# Nanobody design against a gammaproteobacterial glutaredoxin

The target is a glutaredoxin from Gammaproteobacteria.

Target sequence: MMALYHFETCPYCHKVRHFLGQHALAIELRDTANDVTAKSELIAGGGRHRVPCLRIQKPDDTVEWLFESDDIIAYLKAWLSAH

Starting nanobody, numbered sequentially along the chain: EVQLQASGGGLVQAGGSLRLSCAASGRTSSIKAMAWFRQAPGKEREFVTAIFLKSGRTSYTDSVKGRFTISRDNAKNTVYLEMNSLKPEDTAVYYCATLKAYSPDGIYDEEDVRYWGQGTQVTVSS

All structures and binding outcomes described here are computed predictions rather than measurements.

## 1. Candidate A33V, I107P, D112L

In the binder's CDR1, A33 grazes target Y12. In CDR3, the I107 backbone hydrogen-bonds to target R50, and D112 forms salt bridges with target R48 and R50.

With all three substituted, the candidate is predicted to bind less strongly than the starting design, which is retained. No reliable pose emerges. Leucine cannot replace the salt bridges and proline restricts the backbone, but no single substitution can be blamed.

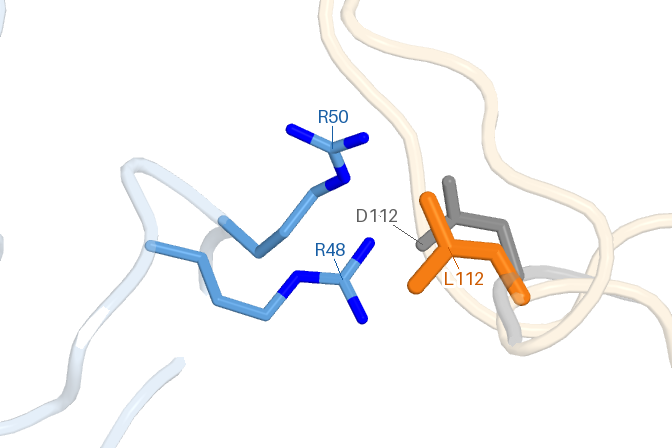
D112L near target R48 and R50, overlaid on the earlier pose, with the old side chain gray, the new one orange and target residues blue. Here and below, any dashes link polar atoms that lie close in one sampled model; only those that persist from model to model count as bonds in the text.

## 2. Candidate F52I, Y108E, D112G

Binder F52, in CDR2, rests against target P11 and Y12. In CDR3, Y108 brushes target R50, while D112 pairs with both R48 and R50.

Together these substitutions weaken predicted binding, so the starting design stays. The model cannot place the candidate with confidence. Losing an aromatic ring or the D112 charge could be responsible, as could the added glutamate.

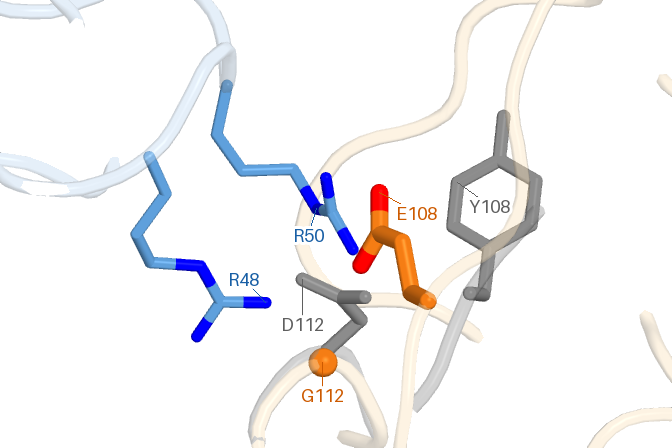
Y108E and D112G near target R48 and R50, overlaid on the earlier pose.

## 3. Candidate A101Q

Binder A101, in CDR3, makes only glancing contact with target Y12 and V51.

With A101Q in place, the nanobody is expected to bind far better, and this becomes the best design so far. Q101 lies against target R50 and E68, and neighboring binder K100 gains a salt bridge to E68. The longer, polar side chain probably fills space that alanine leaves empty while suiting the charged surroundings.

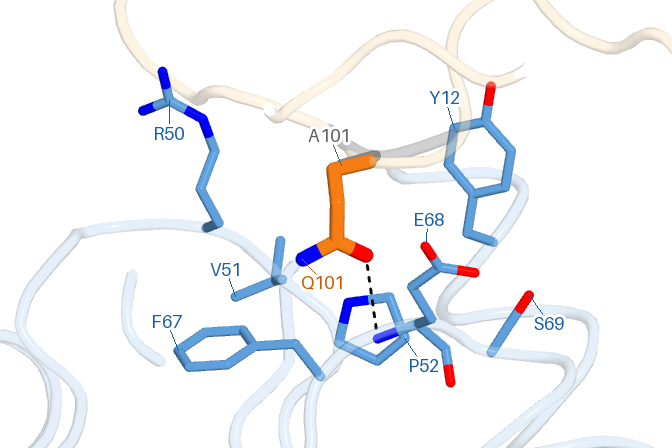
A101Q among target residues including Y12, R50, V51 and E68.

## 4. Candidate K32L

Binder K32, in CDR1, sits against P11 and Y12 on a target helix.

The modelled interface is more stable after K32L, which is carried forward. L32 touches the same two residues, although binder Y102 loses contact with Y12. Leucine probably suits the proline and tyrosine rings because it covers them without bringing a charge along.

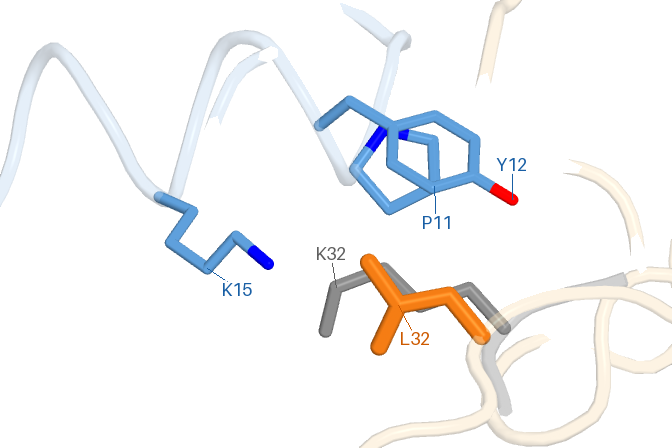
K32L beside target P11, Y12 and K15.

## 5. Candidate S103G

Binder S103, in CDR3, nestles against target R50 and hydrogen-bonds to it.

The computed verdict on S103G is strongly destabilizing for binding, and serine stays. G103 only skims target H49 and R50, and binder D109 loses its salt bridge to R50. The serine may hold this arginine where the binder's acidic residues can reach it, and glycine may also loosen the loop.

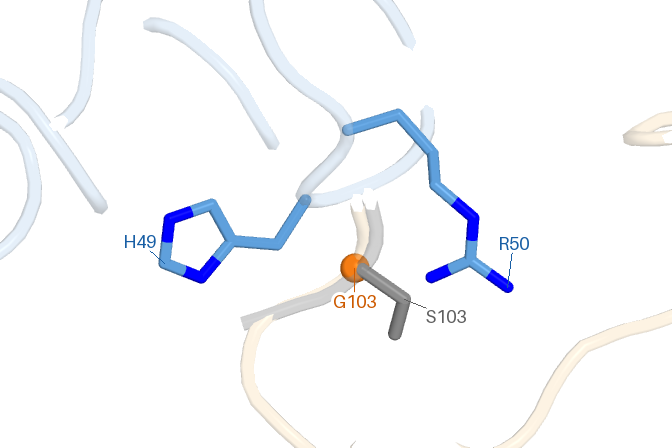
S103G beside target H49 and R50.

## 6. Candidate R114K

Binder R114, in CDR3, has no lasting contact with the target.

The R114K candidate is predicted to bind about as strongly as the best design so far and is not adopted. K114 forms a salt bridge with target D70. Such a pair may gain little over leaving both charges in water.

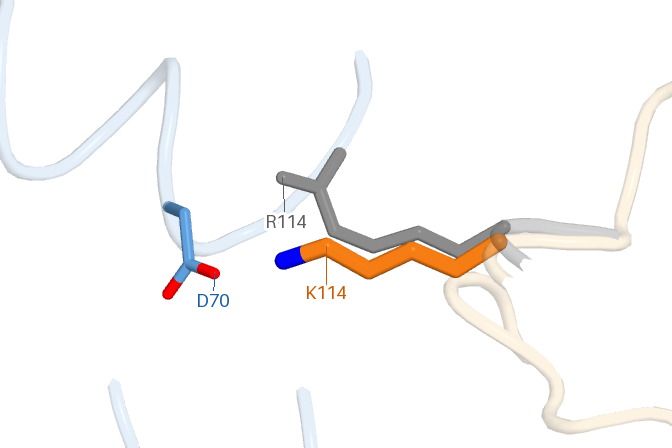
R114K and target D70.

## 7. Candidate L53W, E111D, R114K

Binder L53, in CDR2, and R114 make no steady contact with the target. E111, in CDR3, forms a salt bridge with target R48.

These substitutions have little net effect on predicted binding, and the best design so far stands. W53 also lacks a steady contact, D111 keeps the R48 bridge, and K114 again pairs with target D70. Position 111 seems to accept either acid, though opposing effects could be cancelling.

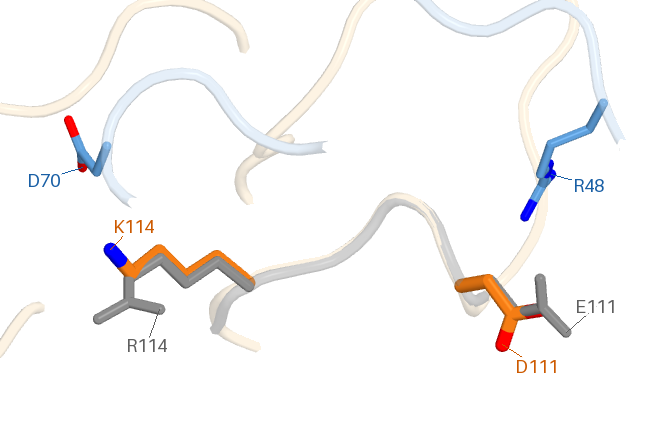
E111D and R114K with target R48 and D70.

## 8. Candidate Q101L

Binder Q101 lies against target R50 and E68.

With Q101L, the nanobody is expected to bind worse, so glutamine is kept. L101 still touches R50 but exchanges E68 for target F67. Since glutamine outperforms both alanine and leucine, this site appears to favor reach combined with a polar tip.

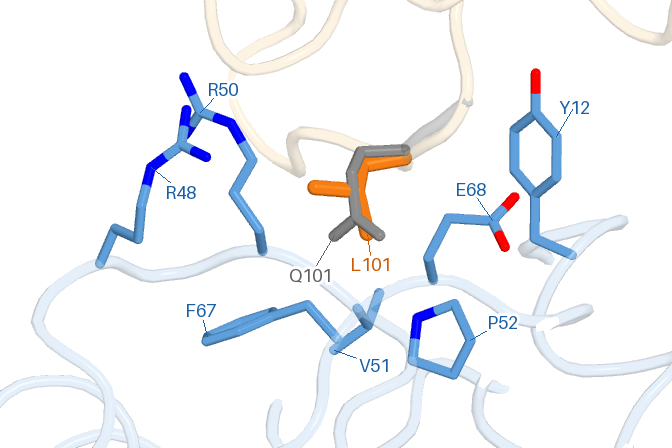
Q101L among target residues including R50, F67 and E68.

## 9. Candidate K100D

Binder K100, in CDR3, rests against target E68 and forms a salt bridge with it.

The interface is predicted to be far less stable after K100D, which is dropped. The candidate has no dependable pose. Reversing the charge probably turns attraction to E68 into repulsion, with target D70 also nearby.

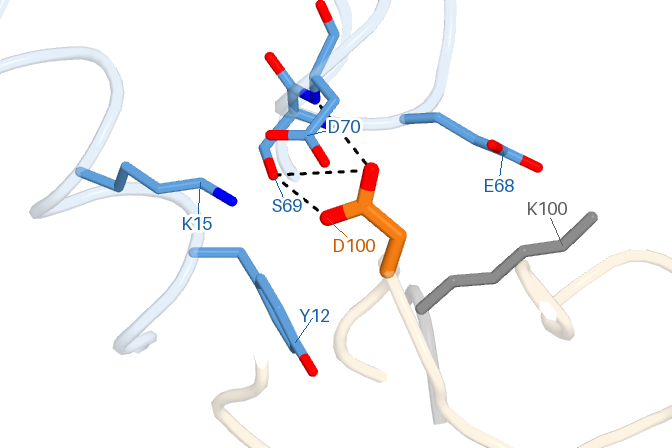
K100D near target residues including E68, S69 and D70.

## 10. Candidate K54E, R57S, R114K

In the binder's CDR2, K54 has no steady target contact and R57 grazes target T9. R114, in CDR3, has no steady contact either.

This combination is computed to stabilize binding, and all three substitutions enter the best design so far. K114 pairs with target D70, while neither E54 nor S57 holds a contact. R114K alone was about neutral, which points to the CDR2 changes or to the combination. Contacts do not explain the gain, though a less positive binder might better suit this arginine-bearing surface.

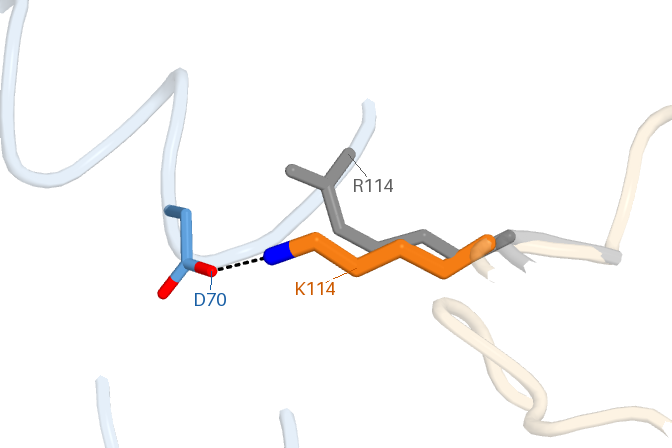
R114K and target D70.

## 11. Candidate K100V, E111Y, D112W

All three original CDR3 residues form salt bridges with the target: K100 with E68, E111 with R48, and D112 with R48 and R50.

The candidate is predicted to bind far less strongly than the best design so far and is set aside. No trustworthy pose is found. Removing three charged partners while adding two bulky rings probably spoils the match, but their separate effects are unknown.

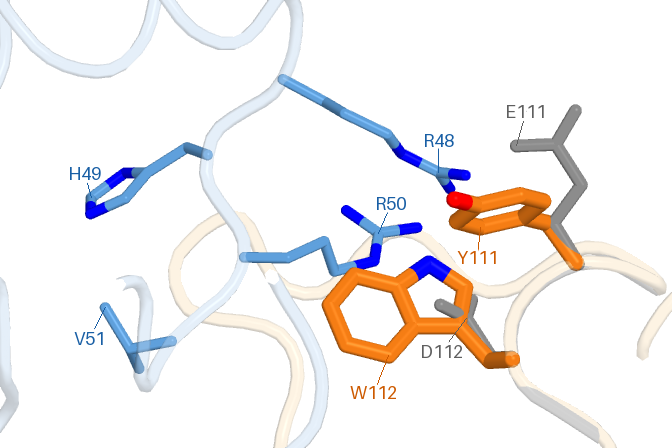
E111Y and D112W near target R48, H49, R50 and V51, overlaid on the earlier pose.

## 12. Candidate S103Q

Binder S103 touches target R50 and makes a hydrogen bond to it.

S103Q greatly weakens modelled binding and is not kept. Q103 still lies against R50, but the hydrogen bond is gone. Polarity alone seems insufficient, perhaps because glutamine carries its polar group too far from the backbone.

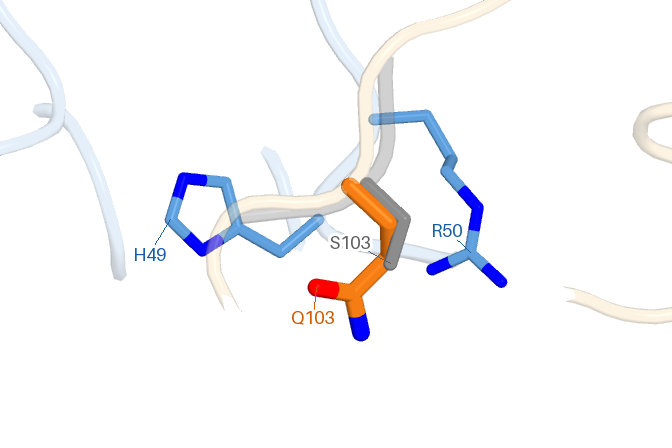
S103Q beside target H49 and R50.

## 13. Candidate Y102H

Binder Y102, in CDR3, fits against target F7, C10 and V51, and its backbone hydrogen-bonds to that of V51.

With Y102H, the nanobody is expected to bind better, giving a new best design so far. H102 preserves all these contacts and adds target Y12. The smaller ring may settle more easily into this largely nonpolar site.

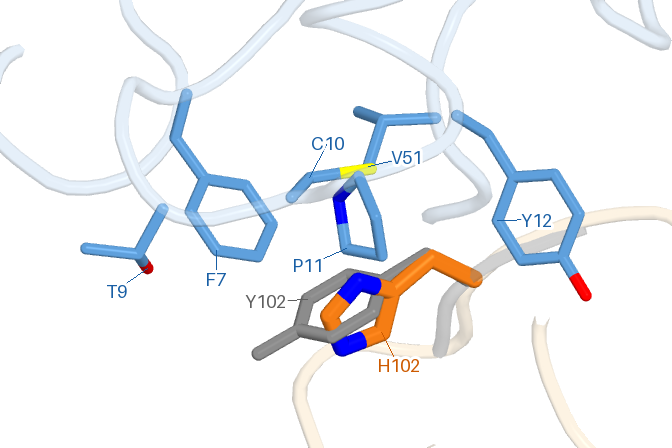
Y102H among target residues including F7, C10, Y12 and V51.

## 14. Candidate D112Y

In the current design, binder D112 lies against target R50 and forms a salt bridge with it.

The computed interface is much less stable after D112Y, so aspartate stays. Y112 touches R48 and R50 but cannot form a salt bridge, and binder S103 and D109 both lose their bonds to R50. Binder Q101 gains contact with target F67 and hydrogen bonds to the backbone of V51 and P52. These gains apparently cannot offset the disruption around R50.

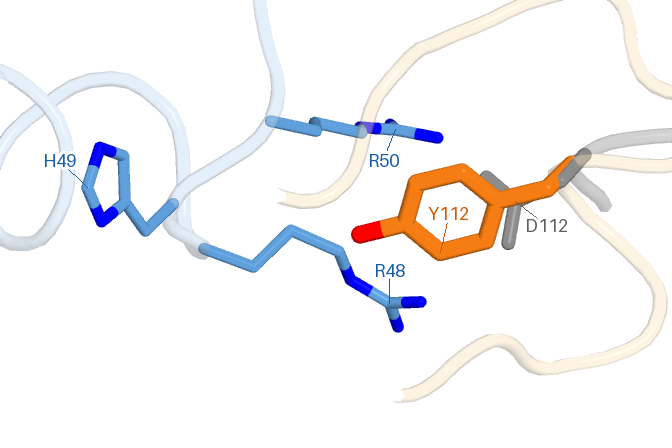
D112Y beside target R48, H49 and R50.

## 15. Candidate S103Y

Binder S103 sits against target R50, to which it is hydrogen-bonded.

S103Y is predicted to be strongly destabilizing for binding and is discarded. Y103 leans on target H49 and R50 without the hydrogen bond, and binder H102 loses its packing against target V51. Glycine, glutamine and tyrosine all forfeit that bond, suggesting a need for a small, precisely placed hydroxyl.

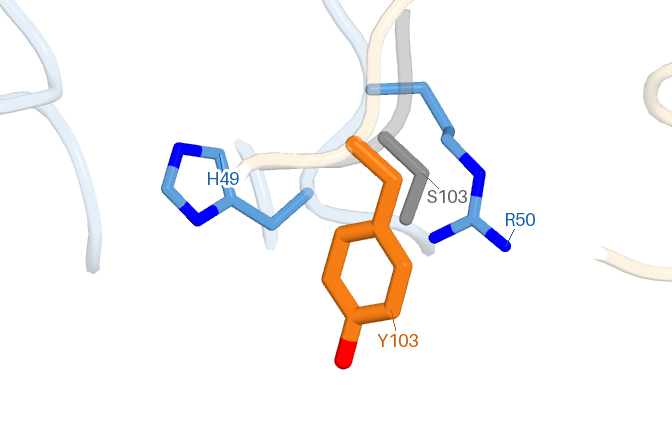
S103Y beside target H49 and R50.

## 16. Candidate D112E

Binder D112 contacts target R50 and pairs with its charge.

The D112E candidate is predicted to bind far less strongly than the best design so far, which stands. E112 bridges to both R48 and R50, and binder Q101 gains contact with target F67, but binder D109 loses its R50 bridge, as it does with D112Y. The extra methylene may upset how the acids share this arginine, so length seems to matter even when charge is preserved.

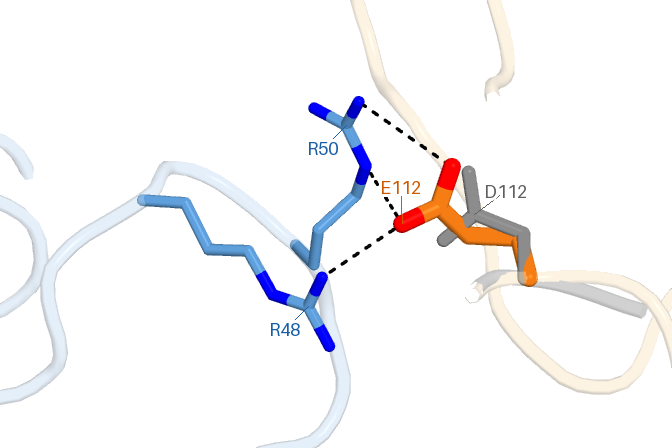
D112E beside target R48 and R50.

## The best design

Candidate 13 is the best overall, carrying K32L, K54E, R57S, A101Q, Y102H and R114K. It is predicted to bind far better than the starting nanobody, with a confidently modelled interface.

Final sequence: EVQLQASGGGLVQAGGSLRLSCAASGRTSSILAMAWFRQAPGKEREFVTAIFLESGSTSYTDSVKGRFTISRDNAKNTVYLEMNSLKPEDTAVYYCATLKQHSPDGIYDEEDVKYWGQGTQVTVSS

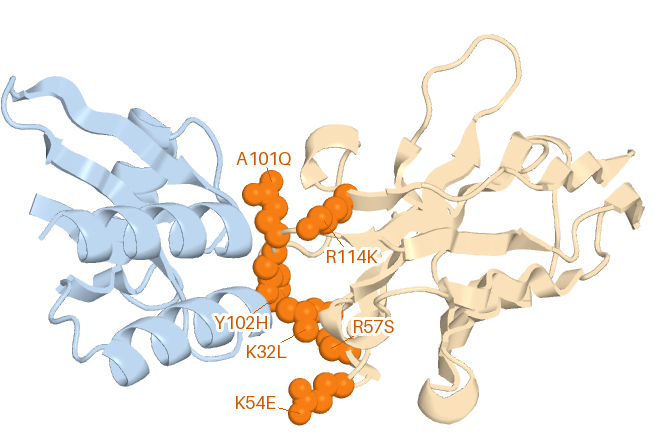
The final complex, with the target pale blue, the binder pale orange and side chains that differ from the start shown as orange spheres.

## What this target wants from a binder

The predictions favor a precise polar network around target R48 and R50. Binder D109 pairs with both arginines, E111 with R48 and D112 with R50, while S103 hydrogen-bonds to R50. Serine at 103 and aspartate at 112 outperform every replacement tried, whereas 111 appears to tolerate either acid.

Beside this network, the predictions favor a positive side chain at binder position 100, facing target E68, and a long polar one at 101, against R50. The bridge from binder K114 to target D70 appears optional.

On the less polar patch, they favor leucine over lysine at binder position 32, covering target P11 and Y12 alongside binder F52. They also favor histidine over tyrosine at 102, against target F7, C10, Y12 and V51. Binder P104 covers target F7 and H49, and the backbones of L99 and H102 hydrogen-bond to target Y12 and V51, respectively.

The predictions argue against an acid at 100, leucine at 101, resizing the side chains at 103 or 112, and trading the charged CDR3 residues for hydrophobic bulk. Added contacts are a poor guide to predicted binding when they come at the expense of the network around R50.